Designing a minibinder for a photosynthetic reaction center cytochrome c subunit

The target is the cytochrome c subunit of a bacterial photosynthetic reaction center: MTTRFLVASLLVLFATGAISETPKENPKVTELLASIKGKENLPAGEVFKNVKLLKDVPAARLLRIMDMGYSRALGVDCDHCHVEDRWEADEKRPKLAAREMMNMTGQINDMLVKMQNIDNTEPAVNCTTCHRGYVKPALQMK

The starting minibinder: MADNSPRYRAFLRLYPGEVERLSPRAQRRIRRLIRIYRGIMQVPIDSPEFRDLAADILRTALRVDA

Modelled complex:
Amino acid sequence: MTTRFLVASLLVLFATGAISETPKENPKVTELLASIKGKENLPAGEVFKNVKLLKDVPAARLLRIMDMGYSRALGVDCDHCHVEDRWEADEKRPKLAAREMMNMTGQINDMLVKMQNIDNTEPAVNCTTCHRGYVKPALQMK
Amino acid sequence: MADNSPRYRAFLRLYPGEVERLSPRAQRRIRRLIRIYRGIMQVPIDSPEFRDLAADILRTALRVDA
């Protein structure tokens, strides 16, 4: 009758640790946030060059969106879409594709808001809905 | 064009009577930002994160009239 103590110990440890943790900020995002000190709450279009769809989002929140909403959803780092130190440049095709995807996502969400027969009070899609940590979404269940 | 989403109604409840006194331009900015954030992140309406997001949205909308 020696197995009962092992089970109790594991449950206590996992329950405590899993609930309290939040995702850590990407170090590149931390560095960029320091570079805009004093401008964090200005619209991103006033702080950064060539911001189109997110120009009205506060500058600091735009940086967190790039990490939490895009990089993690696609499983990539900043240089997948951006030329580092020339963040405004449009020369990488994945950046242009991301703008197209953001417009598509907006249109899908406009349709979802109008649907009357979905048993979900807040239907929505974002990058994670399709990408789930990969640049190319799965087209099959396996 | 009218946004009657649960998130827009939740935003109005956080700022009762305040949004209606803003300019039409500021009110459109609020609805546009709520729409944009819906496609990026989905934080619970009752969460501290939603309250923080709502404060950012209001601040941004108020700059339109400044």

All structures and binding effects described here were computed, not measured.

The first candidate combined Pro6→Leu, Arg35→His and Asp52→Gly, one in each binder helix. Pro6 had rested on the target's Glu122, Arg35 had formed a salt bridge with its Asp110, and Asp52 had grazed its Arg61. The calculation strongly disfavored this set and gave no reliable pose. Histidine is shorter than arginine and mostly neutral, so losing the salt bridge may have contributed.

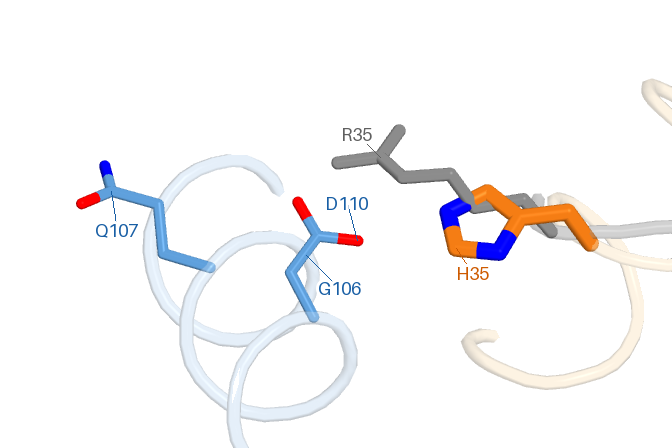
Arg35→His near the target's Gly106, Gln107 and Asp110, with the old side chain gray, the new one orange and target residues blue. In every panel, a dashed line is a polar contact in that particular model; some don't hold up in repeat predictions, and the text doesn't count them.

Arg35→Ser came with Ile40→Pro, both in helix 2, where Ile40 had lain against the target's Ile65. Predicted binding was sharply reduced, and the complex could not be modelled confidently. Serine cannot supply arginine's charge, and proline tends to disrupt helices, so either could be responsible.

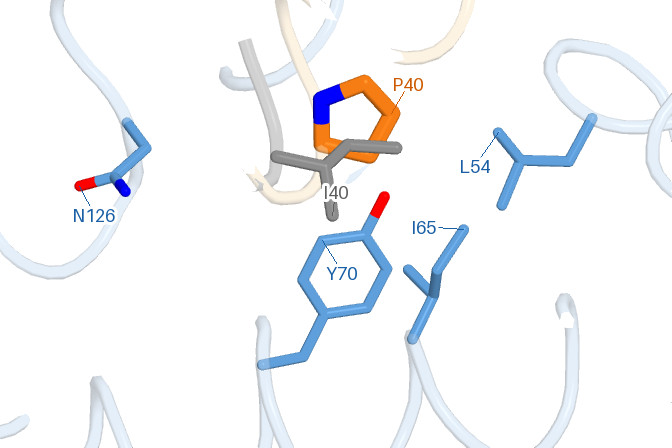
Ile40→Pro with the target's Leu54, Ile65, Tyr70 and Asn126.

Next were Arg32→Asn, Arg35→Asn and Asp52→Gln. Arg32 had paired with the target's Asp56 while sitting near its like-charged Lys55, and the other two had met its Asp110 and Arg61. This candidate ranked lower. Asn35 only brushed Asp110, while Asn32 and Gln52 made no lasting contact. Giving up two salt bridges probably hurt.

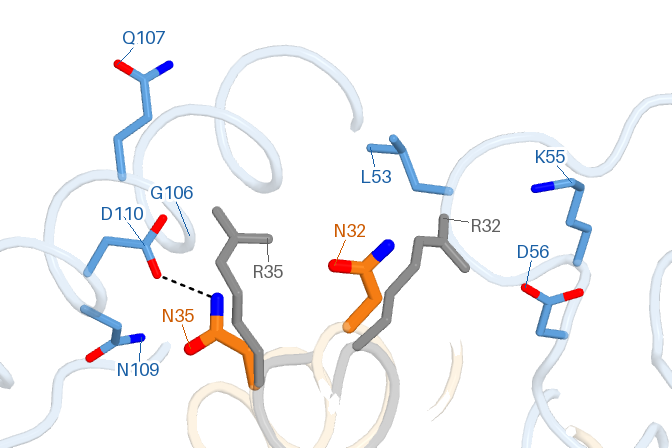
Arg35→Asn and Arg32→Asn with the target's Lys55, Asp56 and Asp110.

Leu33→Gln in helix 2 was paired with Gln42→Tyr in the following loop. Leu33 had pressed against the target's Asp56, and Gln42 had hydrogen-bonded to the backbone of its Glu122. Predicted binding improved, and this became the working design. Gln33 just reached Asp56 and Tyr42 skimmed the target's Glu122 and Asn126, but the binder's Met41 gained packing against the target's Met68. That added hydrophobic contact may explain the gain, though neither mutation can be credited alone.

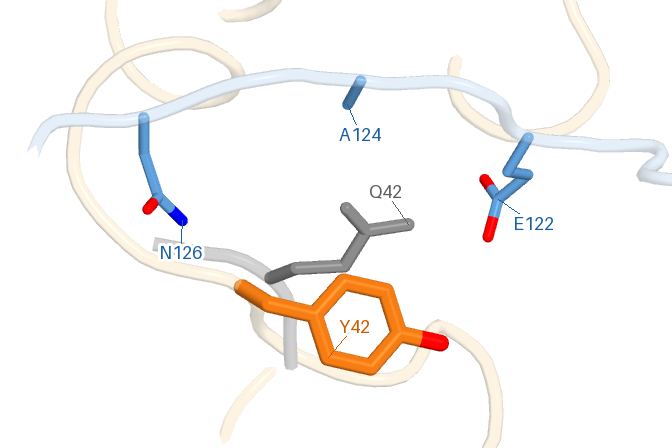
Gln42→Tyr with the target's Glu122, Ala124 and Asn126.

Another candidate carried Arg29→His, Met41→Ile and Thr60→His. Arg29 had made a salt bridge to the target's Asp56, which Thr60 also touched, and Met41 had lain on its Met68 and Gly69. It ranked far lower, without a dependable pose. A weakened charge pair and a shorter, branched residue at 41 are both plausible causes.

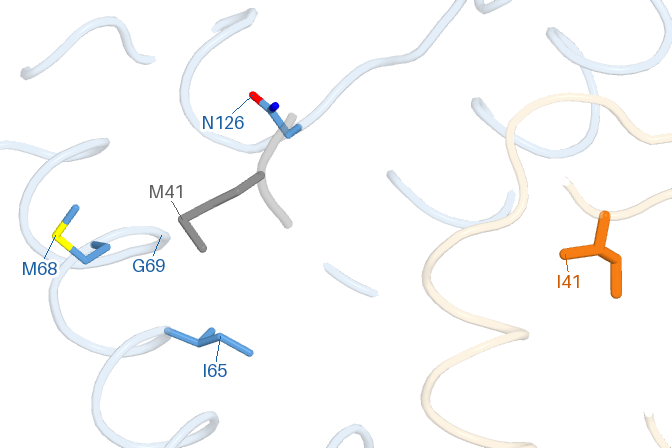
Arg29's fellow mutated site, Met41→Ile, overlaid on the earlier pose with the target's Ile65, Met68 and Gly69.

Arg29→Lys, Ile36→Leu and Glu49→Ala followed. Arg29 had paired with the target's Asp56, Ile36 had only skirted its Leu53 and Leu54, and Glu49 in helix 3 had no stable contact. The calculation favored the trio, which was carried forward as the working design. Lys29 kept the salt bridge and also packed on Asp56, Leu36 settled against Leu54, and Ala49 stayed clear of the target. Closer packing with the charge preserved likely helped.

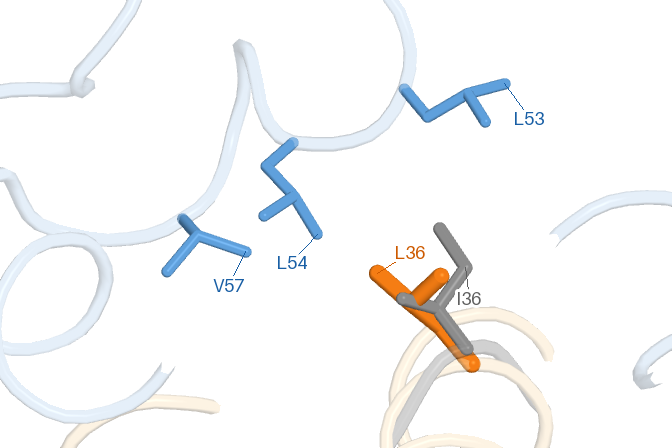
Ile36→Leu with the target's Leu53, Leu54 and Val57.

Gln33→Ile and Asp52→Trp changed two peripheral residues, one lightly touching the target's Asp56 and Val57, the other its Arg61. They were predicted to diminish binding greatly. Ile33 packed on Asp56 and Trp52 still hardly reached Arg61, while the binder's Met41 lost hold of the target's Ile65 and Met68. That loss may have outweighed the new contacts.

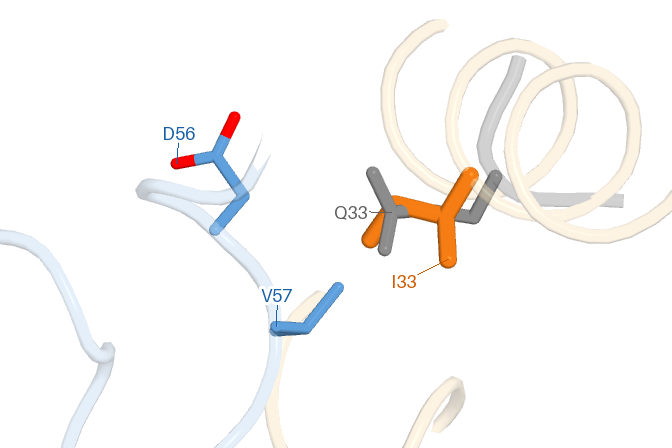
Gln33→Ile with the target's Asp56 and Val57.

Arg35→Tyr and Thr60→Ile replaced the partner of the target's Asp110 and a helix 3 residue that hydrogen-bonded to the backbone of its Asp56. The pair was heavily disfavored by the calculation, with no convincing pose. Tyrosine lacks the charge and isoleucine the hydroxyl, so both interactions were presumably lost.

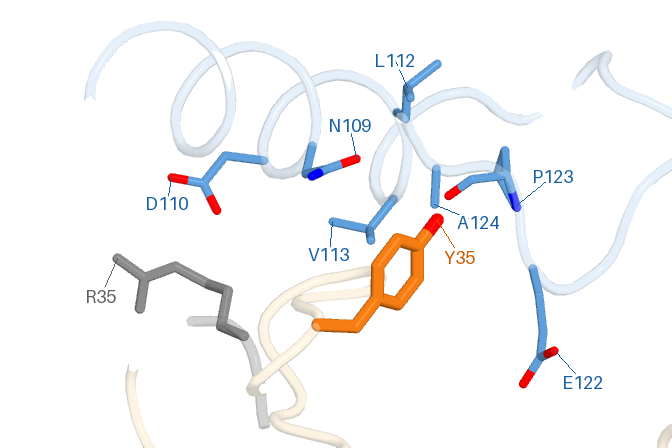
Arg35→Tyr overlaid on the earlier pose with the target's Asn109, Asp110 and Val113.

Then came Pro6→Glu, Arg7→Lys and Lys29→Pro. Pro6 had rested on the target's Thr121 and Glu122, while Arg7 and Lys29 had formed salt bridges with its Glu122 and Asp56. Predicted binding fell steeply, and the binder's placement was uncertain. Glu6 might repel Glu122, and Pro29 would remove a charge while possibly straining helix 2.

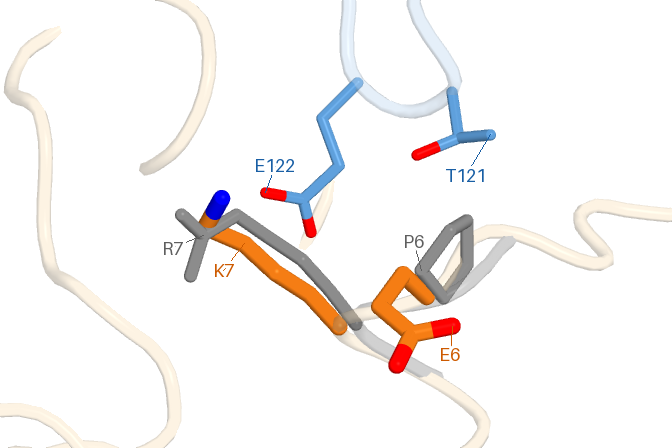
Pro6→Glu and Arg7→Lys overlaid on the earlier pose with the target's Thr121 and Glu122.

Gln33→Tyr and Met41→Phe put aromatic rings where Gln33 had brushed the target's Asp56 and Val57 and Met41 had nestled against its Ile65 and Met68. This candidate ranked much lower and yielded no trustworthy pose. A rigid ring may fit poorly where flexible methionine sat, although Tyr33 could share the blame.

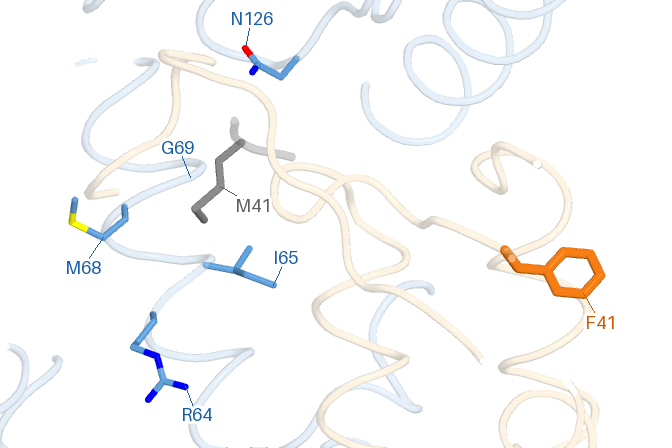
Met41→Phe overlaid on the earlier pose with the target's Arg64, Ile65 and Met68.

Lys29→Tyr, Asp52→Thr and Arg59→Gln altered residues that had met the target's Asp56, Arg61 and Asn41, respectively. The calculation disfavored them by a wide margin. Tyr29 traded the salt bridge for a hydrogen bond to Asp56's backbone, while Thr52 and Gln59 kept similar contacts. The binder's Leu36 and Tyr37 lost their packing on the target's Leu54 and Val57, suggesting a shift that loosened helix 2.

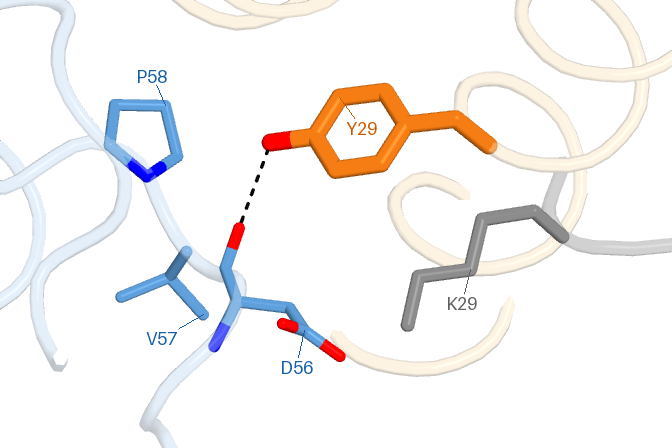
Lys29→Tyr with the target's Asp56, Val57 and Pro58.

Arg21→Lys, at a loop position with no persistent contact, accompanied Leu53→Gln in helix 3, where leucine had packed on the target's Arg61. Predicted binding was greatly reduced. Lys21 remained uninvolved, Gln53 scarcely met Arg61, and the binder's Tyr37 slipped off the target's Ile65. Leucine's nonpolar surface probably suited the hydrocarbon stem of Arg61 better.

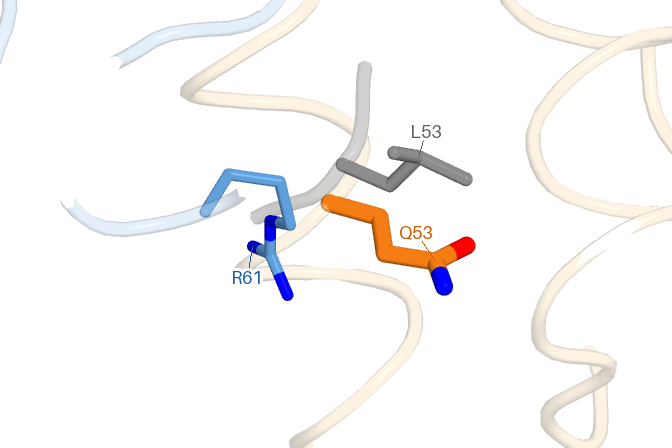
Leu53→Gln with the target's Arg61.

In Tyr37→Lys and Arg59→Leu, the tyrosine had spanned the target's Val57, Arg61 and Ile65, and the arginine had leaned on its Asn41. The result ranked far lower, with no well-defined pose. Lysine would plausibly sacrifice broad ring packing and bring a positive charge near Arg61.

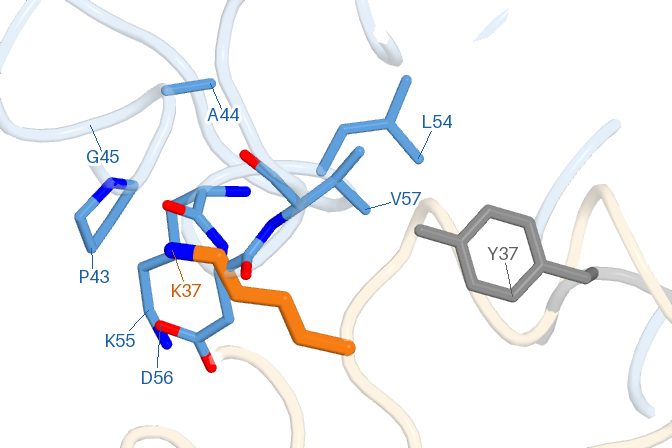
Tyr37→Lys overlaid on the earlier pose with the target's Leu54, Asp56 and Val57.

Lys29→Gln, Arg59→Lys and Arg63→Met were tried together. Lys29 had paired with the target's Asp56, both arginines had contacted its Asn41, and Arg63 had also packed on its Pro43. The mutations were predicted to diminish binding substantially. Gln29 hydrogen-bonded to Asp56's backbone, Lys59 stayed on Asn41, and Met63 lay on the target's Asn41 and Leu42 without arginine's backbone hydrogen bond. The binder's Arg32 picked up a salt bridge to Asp56, but Thr60 let go of that residue, so weaker anchoring of helix 3 may have mattered.

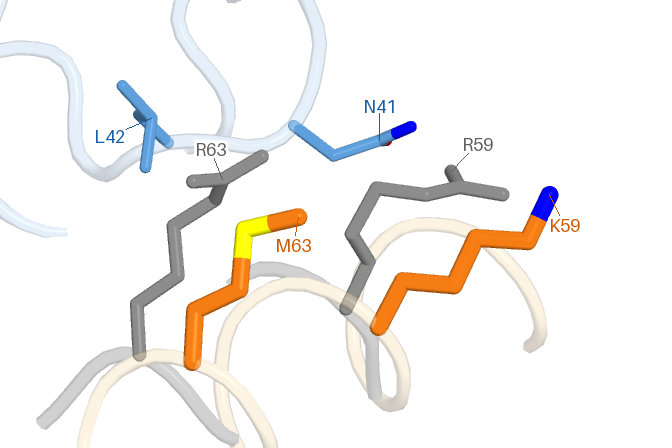
Arg63→Met and Arg59→Lys with the target's Asn41 and Leu42, the old binder overlaid on the new pose.

Arg7→His, Gln33→Asn and Tyr42→His changed the salt bridge partner of the target's Glu122 and two residues with glancing contacts, Gln33 at its Asp56 and Val57 and Tyr42 at its Glu122 and Asn126. This candidate was disfavored by the calculation. Asn33 and His42 remained marginal, and His7 only grazed Glu122, making the missing salt bridge the likeliest cause.

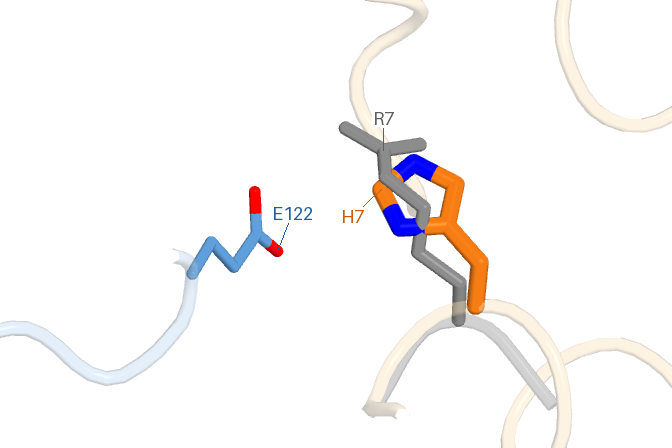
Arg7→His with the target's Glu122.

Met41→Gln, Asp56→Ala and Arg59→Tyr made up another candidate. Met41 had covered the target's Ile65 and Met68, the binder's own Asp56 had packed on the target's Pro58 and paired with its Arg61, and Arg59 had touched its Asn41. Predicted binding dropped sharply, and no reliable pose emerged. A polar residue on the hydrophobic patch and a deleted salt bridge could each have contributed.

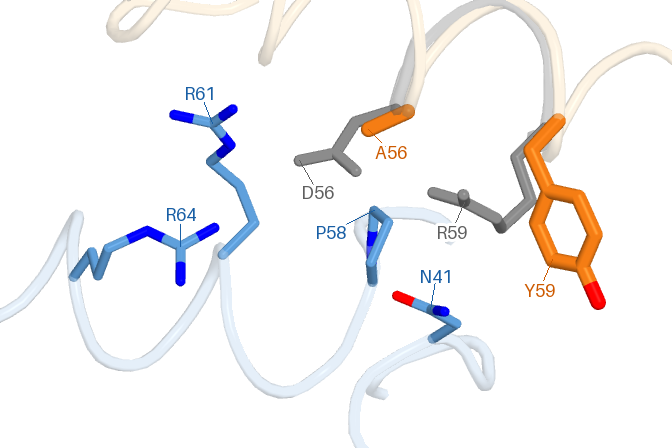
Arg59→Tyr and Asp56→Ala overlaid on the earlier pose with the target's Asn41, Pro58 and Arg61.

The best design overall combined Leu33→Gln and Gln42→Tyr with Arg29→Lys, Ile36→Leu and Glu49→Ala. It ranked far higher than the start and had a confidently predicted interface.

Its sequence: MADNSPRYRAFLRLYPGEVERLSPRAQRKIRRQIRLYRGIMYVPIDSPAFRDLAADILRTALRVDA

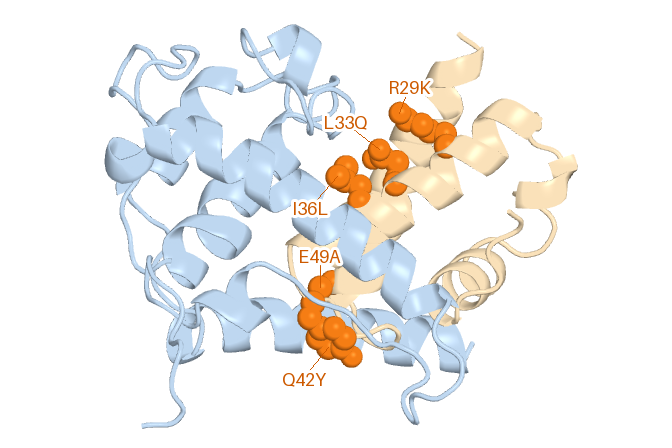
The final complex, with the target pale blue, the binder pale orange and side chains that differ from the start as orange spheres.

For this target, the predictions favor a hydrophobic center ringed by complementary charges. At the center, the binder's Leu36 met the target's Leu54, Tyr37 spanned its Val57, Arg61 and Ile65, Ile40 met its Ile65, flexible Met41 covered its Ile65 and Met68, and Leu53 lay along its Arg61. Around them, the calculation preferred positive side chains at binder positions 7, 29 and 35, facing the target's Glu122, Asp56 and Asp110, and an aspartate at binder position 56 facing its Arg61. The binder's Arg38, Thr60 and Arg63 added hydrogen bonds to the target's backbone, and Arg59 packed on its Asn41.

The predictions argue against neutralizing those charges, placing proline in helix 2, making the center polar, or replacing Met41 with a branched or aromatic residue. Because every candidate carried several mutations, these preferences are inferences, best supported at positions 29, 35, 41 and 59, where several different replacements were tried.